# Side-chain changes in a minibinder against a Helicobacter dihydroneopterin aldolase/epimerase

The target was a dihydroneopterin aldolase/epimerase domain-containing protein from an unclassified Helicobacter.

Target sequence: MQSLTLIIENFELEAIIGILDFERKIPQKILLEGVFTYDYHDKDFIDYIRVKNLIKELLETKQYGLIEEALLDIIKHLKQNFNPITSISLTLKKPQITNDCIVGVKVNKTF

Starting minibinder: NEFDKYNTDHLGHARRLYKSAIARVENSPDPGSRAGRAELADLRKHLRMVEAVLRRHAREAQQ

Structure prediction before any mutation:
Amino acid sequence: MQSLTLIIENFELEAIIGILDFERKIPQKILLEGVFTYDYHDKDFIDYIRVKNLIKELLETKQYGLIEEALLDIIKHLKQNFNPITSISLTLKKPQITNDCIVGVKVNKTF
Amino acid sequence: NEFDKYNTDHLGHARRLYKSAIARVENSPDPGSRAGRAELADLRKHLRMVEAVLRRHAREAQQ
């Protein structure tokens, strides 16, 4: 049994996210990155594309308010759909908020 | 003006989103369609409203 890590970097999406009235109407660019540690057995692996597609679907449909709410809900769904995952580090950034830095939130969760 | 309630930083954020949305529609497959033209007109109207409030903020800052 091996503990392996799936890496997703530079995952760019557009989504409705944020609590301000204009944020509820206009999709904004978001940047995601994540590290997903899992238990690997001979036939028990994690499909990278399924992980990416679940994150994409949730962000495109749920129209989350706070970044924190989005990250916690996504982590819940990932664990539910990919039981071998033992830890998740997930970061969501909103590069269009300011003109001089990139702001985001990171959540680390161990199961 | 619905943007009167926002501070200058939030208005900057809104401006960036409306400009990004305008570019997205302009670069779509059929920006000249009835739907594309209507969407651009609405986005440009909102951008003008945001920029009007930003100009007022700049004037007030000089006092």
């Amino acid at each position: 049994m091996q503990s392996l890590t799936l890496i997703i970097e530079n995952f760019e999406l557009e989504a409705i996210i944020g609590i301000l009235d204009f944020e509820r109407k206009i999709p904004q660019k978001i940047l995601l990155e994540g590290v997903f540690t899992y238990d690997y057995h001979d036939k028990d692996f994690i499909d990278y594309i399924r992980v990416k597609n679940l994150i994409k679907e949730l962000l495109e449909t749920k129209q989350y308010g706070l970044i924190e709410e989005a990250l916690l809900d996504i982590i819940k769904h990932l664990k539910q759909n990919f039981n071998p995952i033992t830890s998740i580090s997930l970061t969501l950034k909103k590069p269009q908020i300011t003109n001089d830095c990139i702001v985001g939130v990171k959540v680390n969760k161990t199961f | 003006n619905e943007f009167d309630k926002y501070n200058t930083d939030h208005l900057g954020h809104a401006r960036r989103l409306y400009k990004s949305a305008i570019a997205r529609v302009e670069n779509s497959p059929d920006p000249g369609s009835r739907a594309g033209r209507a969407e651009l007109a609405d986005l440009r109207k909102h951008l003008r409203m945001v920029e009007a409030v930003l100009r007022r903020h700049a004037r007030e800052a000089q006092q």

All structures and binding outcomes were computational predictions, and none was measured experimentally.

## Design 1

R16K+A21G+L43V reduced predicted binding. In the binder's first helix, Arg16 had hydrogen-bonded to the backbone of target loop residues Gln96 and Ile97 and rested against Thr98. Lysine kept the charge but bonded to Thr98 and Asn99 instead, perhaps a poorer arrangement. Binder positions 21 and 43 only grazed target Ile26, before and after.

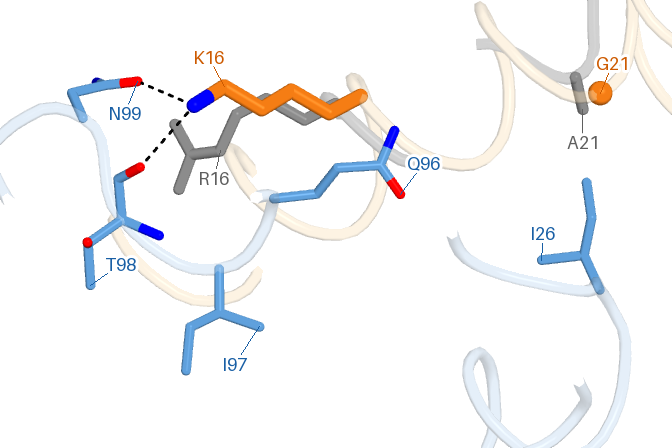
R16K and A21G near target Ile26 and Gln96 to Asn99, with old side chains gray, new ones orange and target residues blue. Only one of the repeated predictions is pictured each time, with dashes for its possible hydrogen bonds; a bond that most other predictions lack is treated as absent in the text.

## Design 2

A14V+R16I+L17G was predicted to be severely damaging, and no reliable complex emerged. Binder Ala14 had touched target Phe22, while Leu17 had lain against Phe22, Ile26, Gln28 and Gln96. Glycine removed that hydrophobic side chain and tends to destabilize helices, and isoleucine could not reproduce the hydrogen bonds of Arg16.

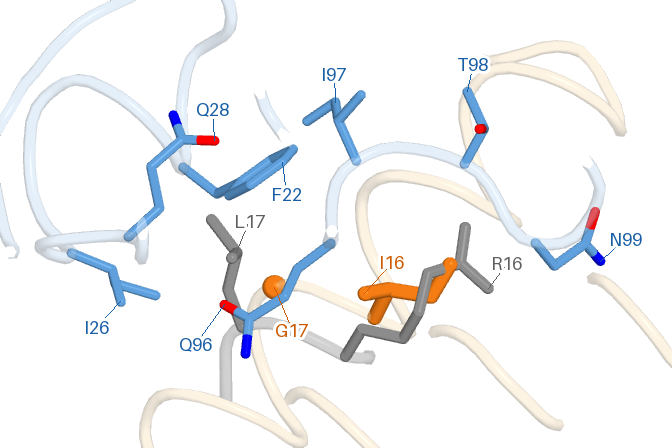
R16I and L17G with target Phe22, Ile26, Gln28 and Gln96 to Asn99.

## Design 3

With K5R+Y6W+A21G, predicted affinity decreased sharply. In the binder's N-terminal loop, Arg5 preserved the salt bridge to target Asp21. Trp6 still covered target Leu20 and Phe22 but lacked the hydrogen bond from Tyr6 to the Asp21 backbone. That loss may have mattered, as may a helix loosened by Gly21.

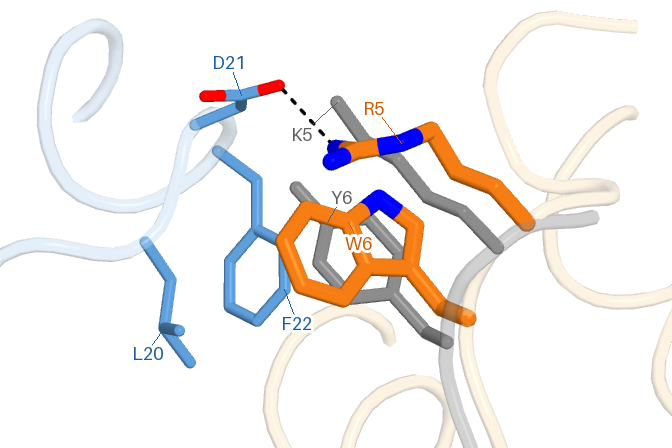
Y6W and K5R beside target Leu20, Asp21 and Phe22.

## Design 4

The predicted effect of E2Q+L17R+R24Q was strongly negative, leaving the binder's placement uncertain. Binder Glu2 and Arg24 had formed salt bridges with target Lys25 and Glu14, respectively, which neutral glutamine cannot do. Arg17 also introduced a charge where leucine had met a largely hydrophobic surface.

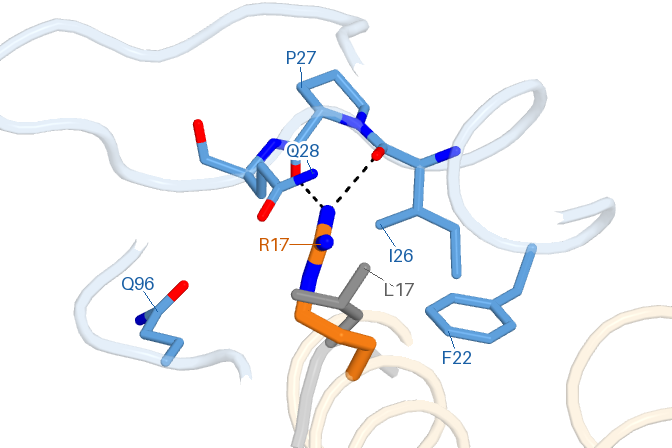
L17R among target Phe22, Ile26, Pro27, Gln28 and Gln96.

## Design 5

E2Y+R16T greatly reduced predicted binding and gave no dependable model of the complex. Tyrosine lacked the charge to pair with target Lys25, and threonine was probably too short to reach the backbone of target Gln96 and Ile97.

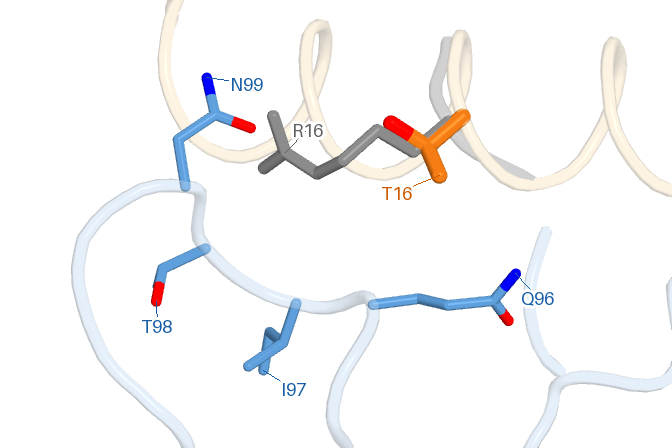
R16T next to target Gln96 to Asn99.

## Design 6

For E2P+R16N+R24M, predicted affinity decreased. Binder Pro2 lost the link to target Lys25, and Met24 touched target Glu14 without a salt bridge. Asn16 bonded to the target's Gln96 backbone and Asn99, so a short polar residue retained some hold on this loop, though not on Ile97 or Thr98.

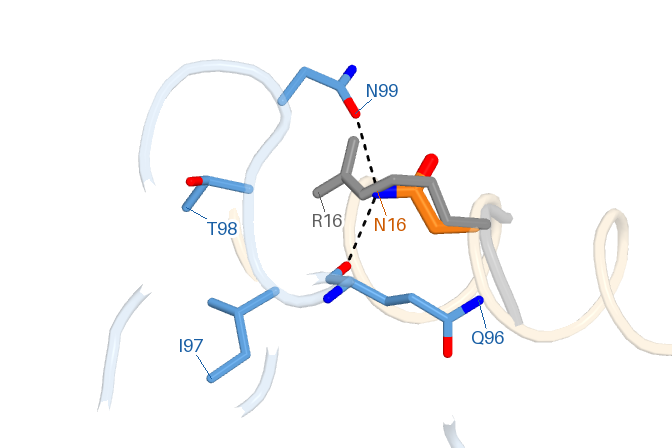
R16N facing target Gln96 to Asn99.

## Design 7

D4E+H13Y improved predicted binding, and this design became the parent sequence. In the first helix, His13 had contacted target Phe22, Glu23 and Ile97 and hydrogen-bonded to Gln28. Tyr13 kept these contacts, extended to Leu20 and Gln96, and added hydrogen bonds to Glu23 and Lys94. Binder Phe3 also settled against target Phe22.

A longer aromatic side chain tipped with a hydroxyl appeared to suit this partly hydrophobic, partly polar site. Position 4 made no lasting contact with either residue, so Tyr13 was the likelier cause, although it was not tested alone.

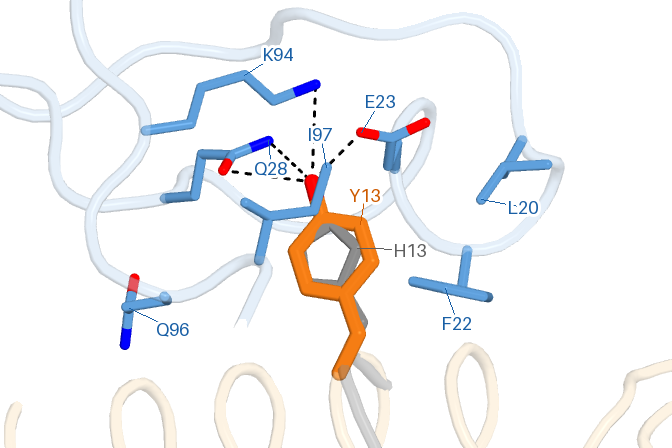
H13Y among target Leu20, Phe22, Glu23, Gln28, Lys94, Gln96 and Ile97.

## Design 8

A14I+Y18A+S20G was predicted to be highly damaging. Binder Ile14 still met target Phe22, but Ala18 gave up the tyrosine's packing against Ile26, and Gly20 lost the serine's hydrogen bond to Gln96. Binder Glu2, Phe3 and Tyr6 also lost interactions, suggesting that the disturbance spread to the N-terminal loop.

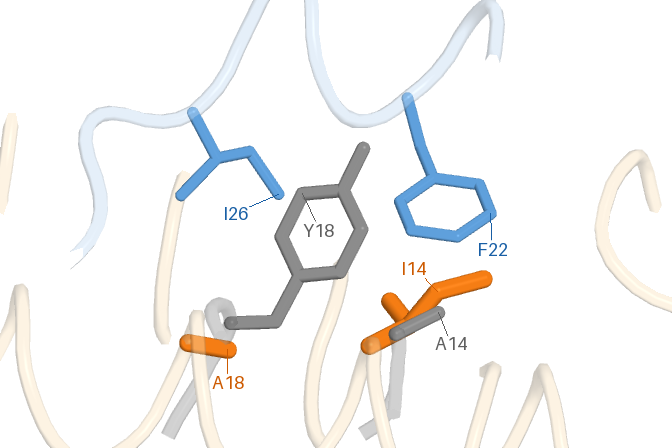
A14I and Y18A beside target Phe22 and Ile26.

## Design 9

Predicted affinity fell steeply with A14V+R16H, and the binder could not be placed with confidence. Branched valine may have crowded target Phe22 or weakened the helix, while histidine lacked the reach of Arg16 toward the target's loop.

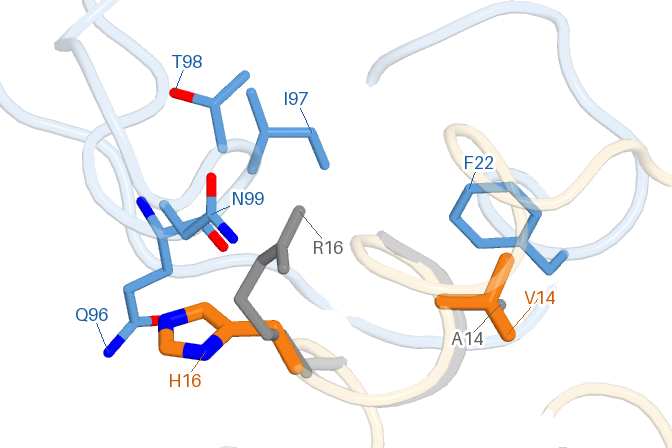
R16H and A14V with target Phe22 and Gln96 to Asn99.

## Design 10

E2A+Y13M+L17I had a large negative predicted effect. Binder Met13 retained hydrophobic contact with target Leu20, Phe22 and Ile97 but made none of the tyrosine's hydrogen bonds, hinting that nonpolar bulk was insufficient here. Ile17 no longer reached target Gln96, and Ala2 lost the salt bridge to Lys25.

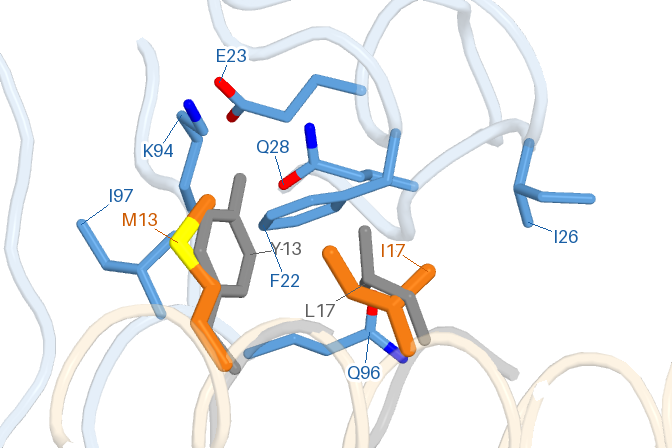
Y13M and L17I near target Phe22, Glu23, Ile26, Gln28, Lys94, Gln96 and Ile97.

## Design 11

Predicted binding was much reduced by Y6H+Y18R. Binder His6 stayed against target Phe22 but, like tryptophan earlier, missed the Asp21 backbone. Arg18 still touched target Ile26, although its charge probably suited that nonpolar partner less well. Elsewhere, binder Glu2, Phe3 and Leu17 parted from target Lys25, Phe22 and Ile26, respectively.

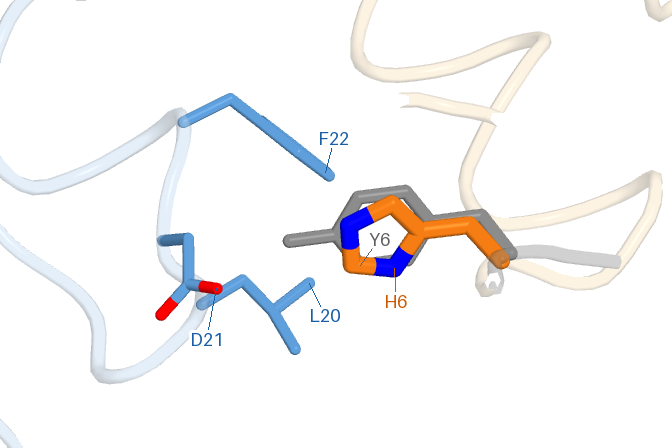
Y6H alongside target Leu20, Asp21 and Phe22.

## Design 12

Y6V+H10N+R16Q caused a large decrease in predicted affinity. Binder Val6 made no persistent contact, and neighboring Lys5 lost its salt bridge to target Asp21. Asn10 touched target Phe22, whereas histidine had touched Leu20, and Gln16 only brushed Gln96. The binder thus seemed to loosen on both sides of the site.

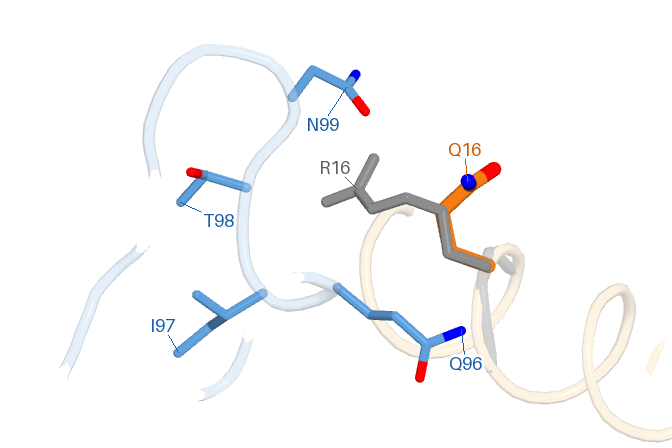
R16Q opposite target Gln96 to Asn99.

## Design 13

E2K+Y13N+R24M was predicted to be very damaging and yielded no trustworthy bound structure. Binder Lys2 put a positive charge where glutamate had paired with target Lys25, and Met24 could not form the salt bridge to Glu14. Asparagine was presumably too small to span the site that Tyr13 had filled.

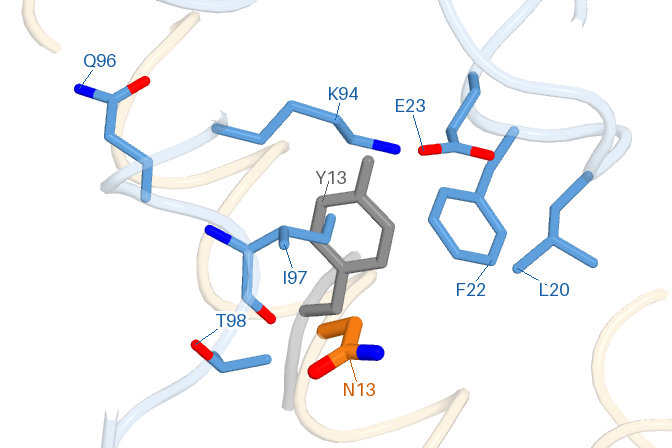
Y13N with target Leu20, Phe22, Glu23, Lys94 and Gln96 to Thr98.

## Design 14

With H10E+Y13H, predicted binding was reduced. Restoring binder His13 kept the hydrogen bond to target Gln28 but forfeited those to Glu23 and Lys94, and Phe3 left target Phe22. Binder Glu10 only skimmed target Leu20 and Phe22, whereas His10 had packed against Leu20.

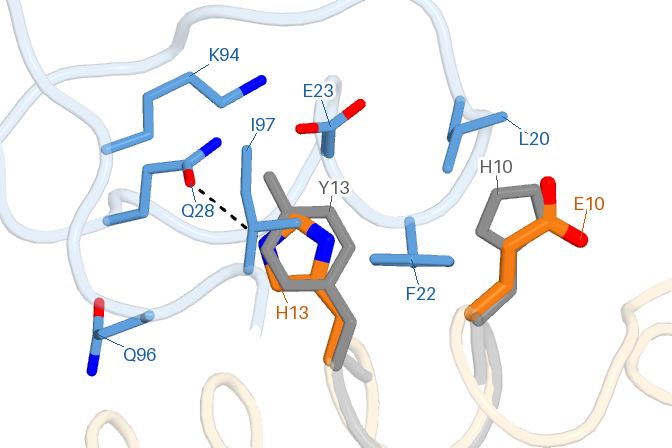
Y13H and H10E near target Leu20, Phe22, Glu23, Gln28, Lys94, Gln96 and Ile97.

## Design 15

The predicted effect of Y13H+E51K was negative. Position 51, in the binder's second helix, had no sustained target contact with either residue. His13 and Phe3 showed the same losses as in Design 14, and this recurrence alongside a different change strengthened the case for Tyr13.

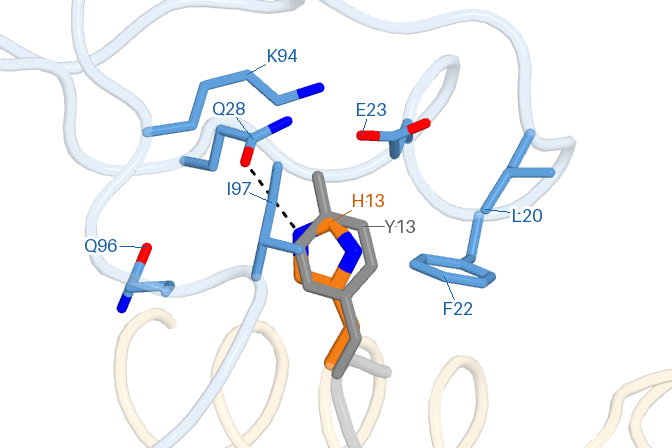
Y13H amid target Leu20, Phe22, Glu23, Gln28, Lys94, Gln96 and Ile97.

## Design 16

A14L+L17M+Y18F greatly decreased predicted affinity, and no convincing complex was obtained. The original residues had lined target Phe22 and Ile26, and all the replacements were hydrophobic, so shape may have been the difficulty. Every enlargement of binder Ala14 had fared poorly, though always in company with other changes.

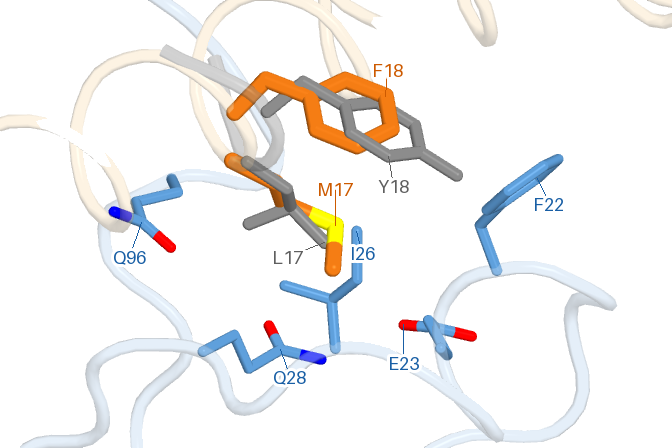
L17M and Y18F by target Phe22, Glu23, Ile26, Gln28 and Gln96.

## Design 17

H10E+A23R+H46D was predicted to be advantageous, and these changes were retained. In the binder's second helix, Asp46 formed a salt bridge with target Lys25, where histidine had made no stable contact. Binder Tyr18 also gained packing against target Phe22. Glu10 again only skimmed target Leu20 and Phe22, and binder position 23 remained without a steady partner. The added charge pair was a plausible explanation, but no design isolated it.

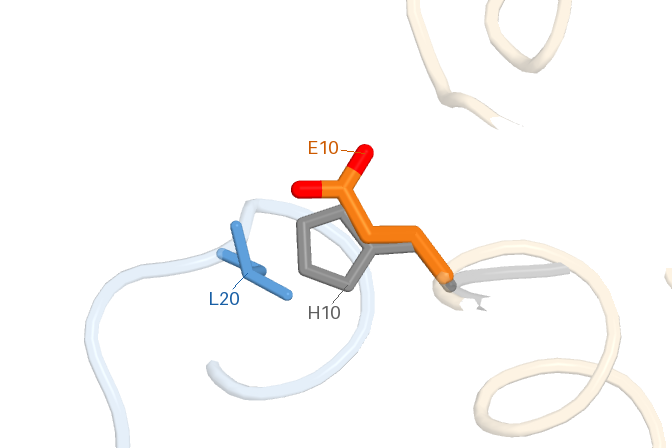
H10E beside target Leu20.

## The resulting interface

Design 17 was the best overall, carrying D4E+H10E+H13Y+A23R+H46D. Its predicted binding was greatly improved over the starting design, and its interface was modelled with confidence.

Final sequence: NEFEKYNTDELGYARRLYKSAIRRVENSPDPGSRAGRAELADLRKDLRMVEAVLRRHAREAQQ

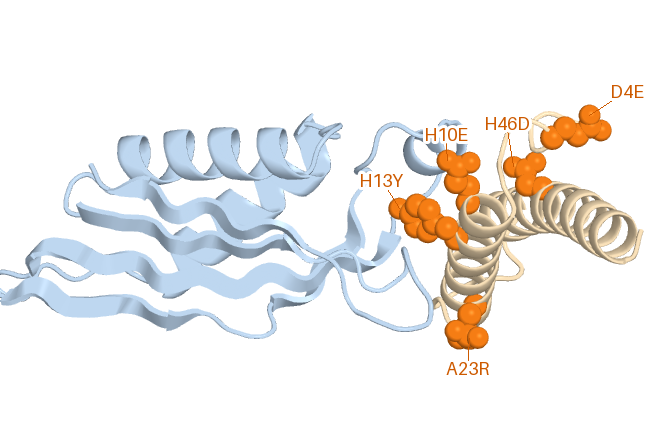
The final complex, with the target pale blue, the binder pale orange and side chains that differ from the start as orange spheres.

The predictions favored hydrophobic cover for target Phe22 and Ile26, supplied by binder Phe3, Tyr6, Tyr13, Leu17, Tyr18 and a small Ala14. Tyrosine was preferred at position 13, where it combined packing with hydrogen bonds to target Glu23, Gln28 and Lys94, and at position 6, where it bonded to the Asp21 backbone. The target's loop from Gln96 to Thr98 appeared best served by the long Arg16, with Ser20 also bonding to Gln96.

Around this core, the predictions favored complementary charges: binder Glu2 and Asp46 for target Lys25, Lys5 for Asp21, and Arg24 for Glu14. They disfavored designs that enlarged Ala14, replaced Tyr6, Tyr13, Arg16, Leu17 or Tyr18, put glycine in the first helix, or removed salt bridges. Because changes were always made in combination, each preference for an individual residue remained an inference.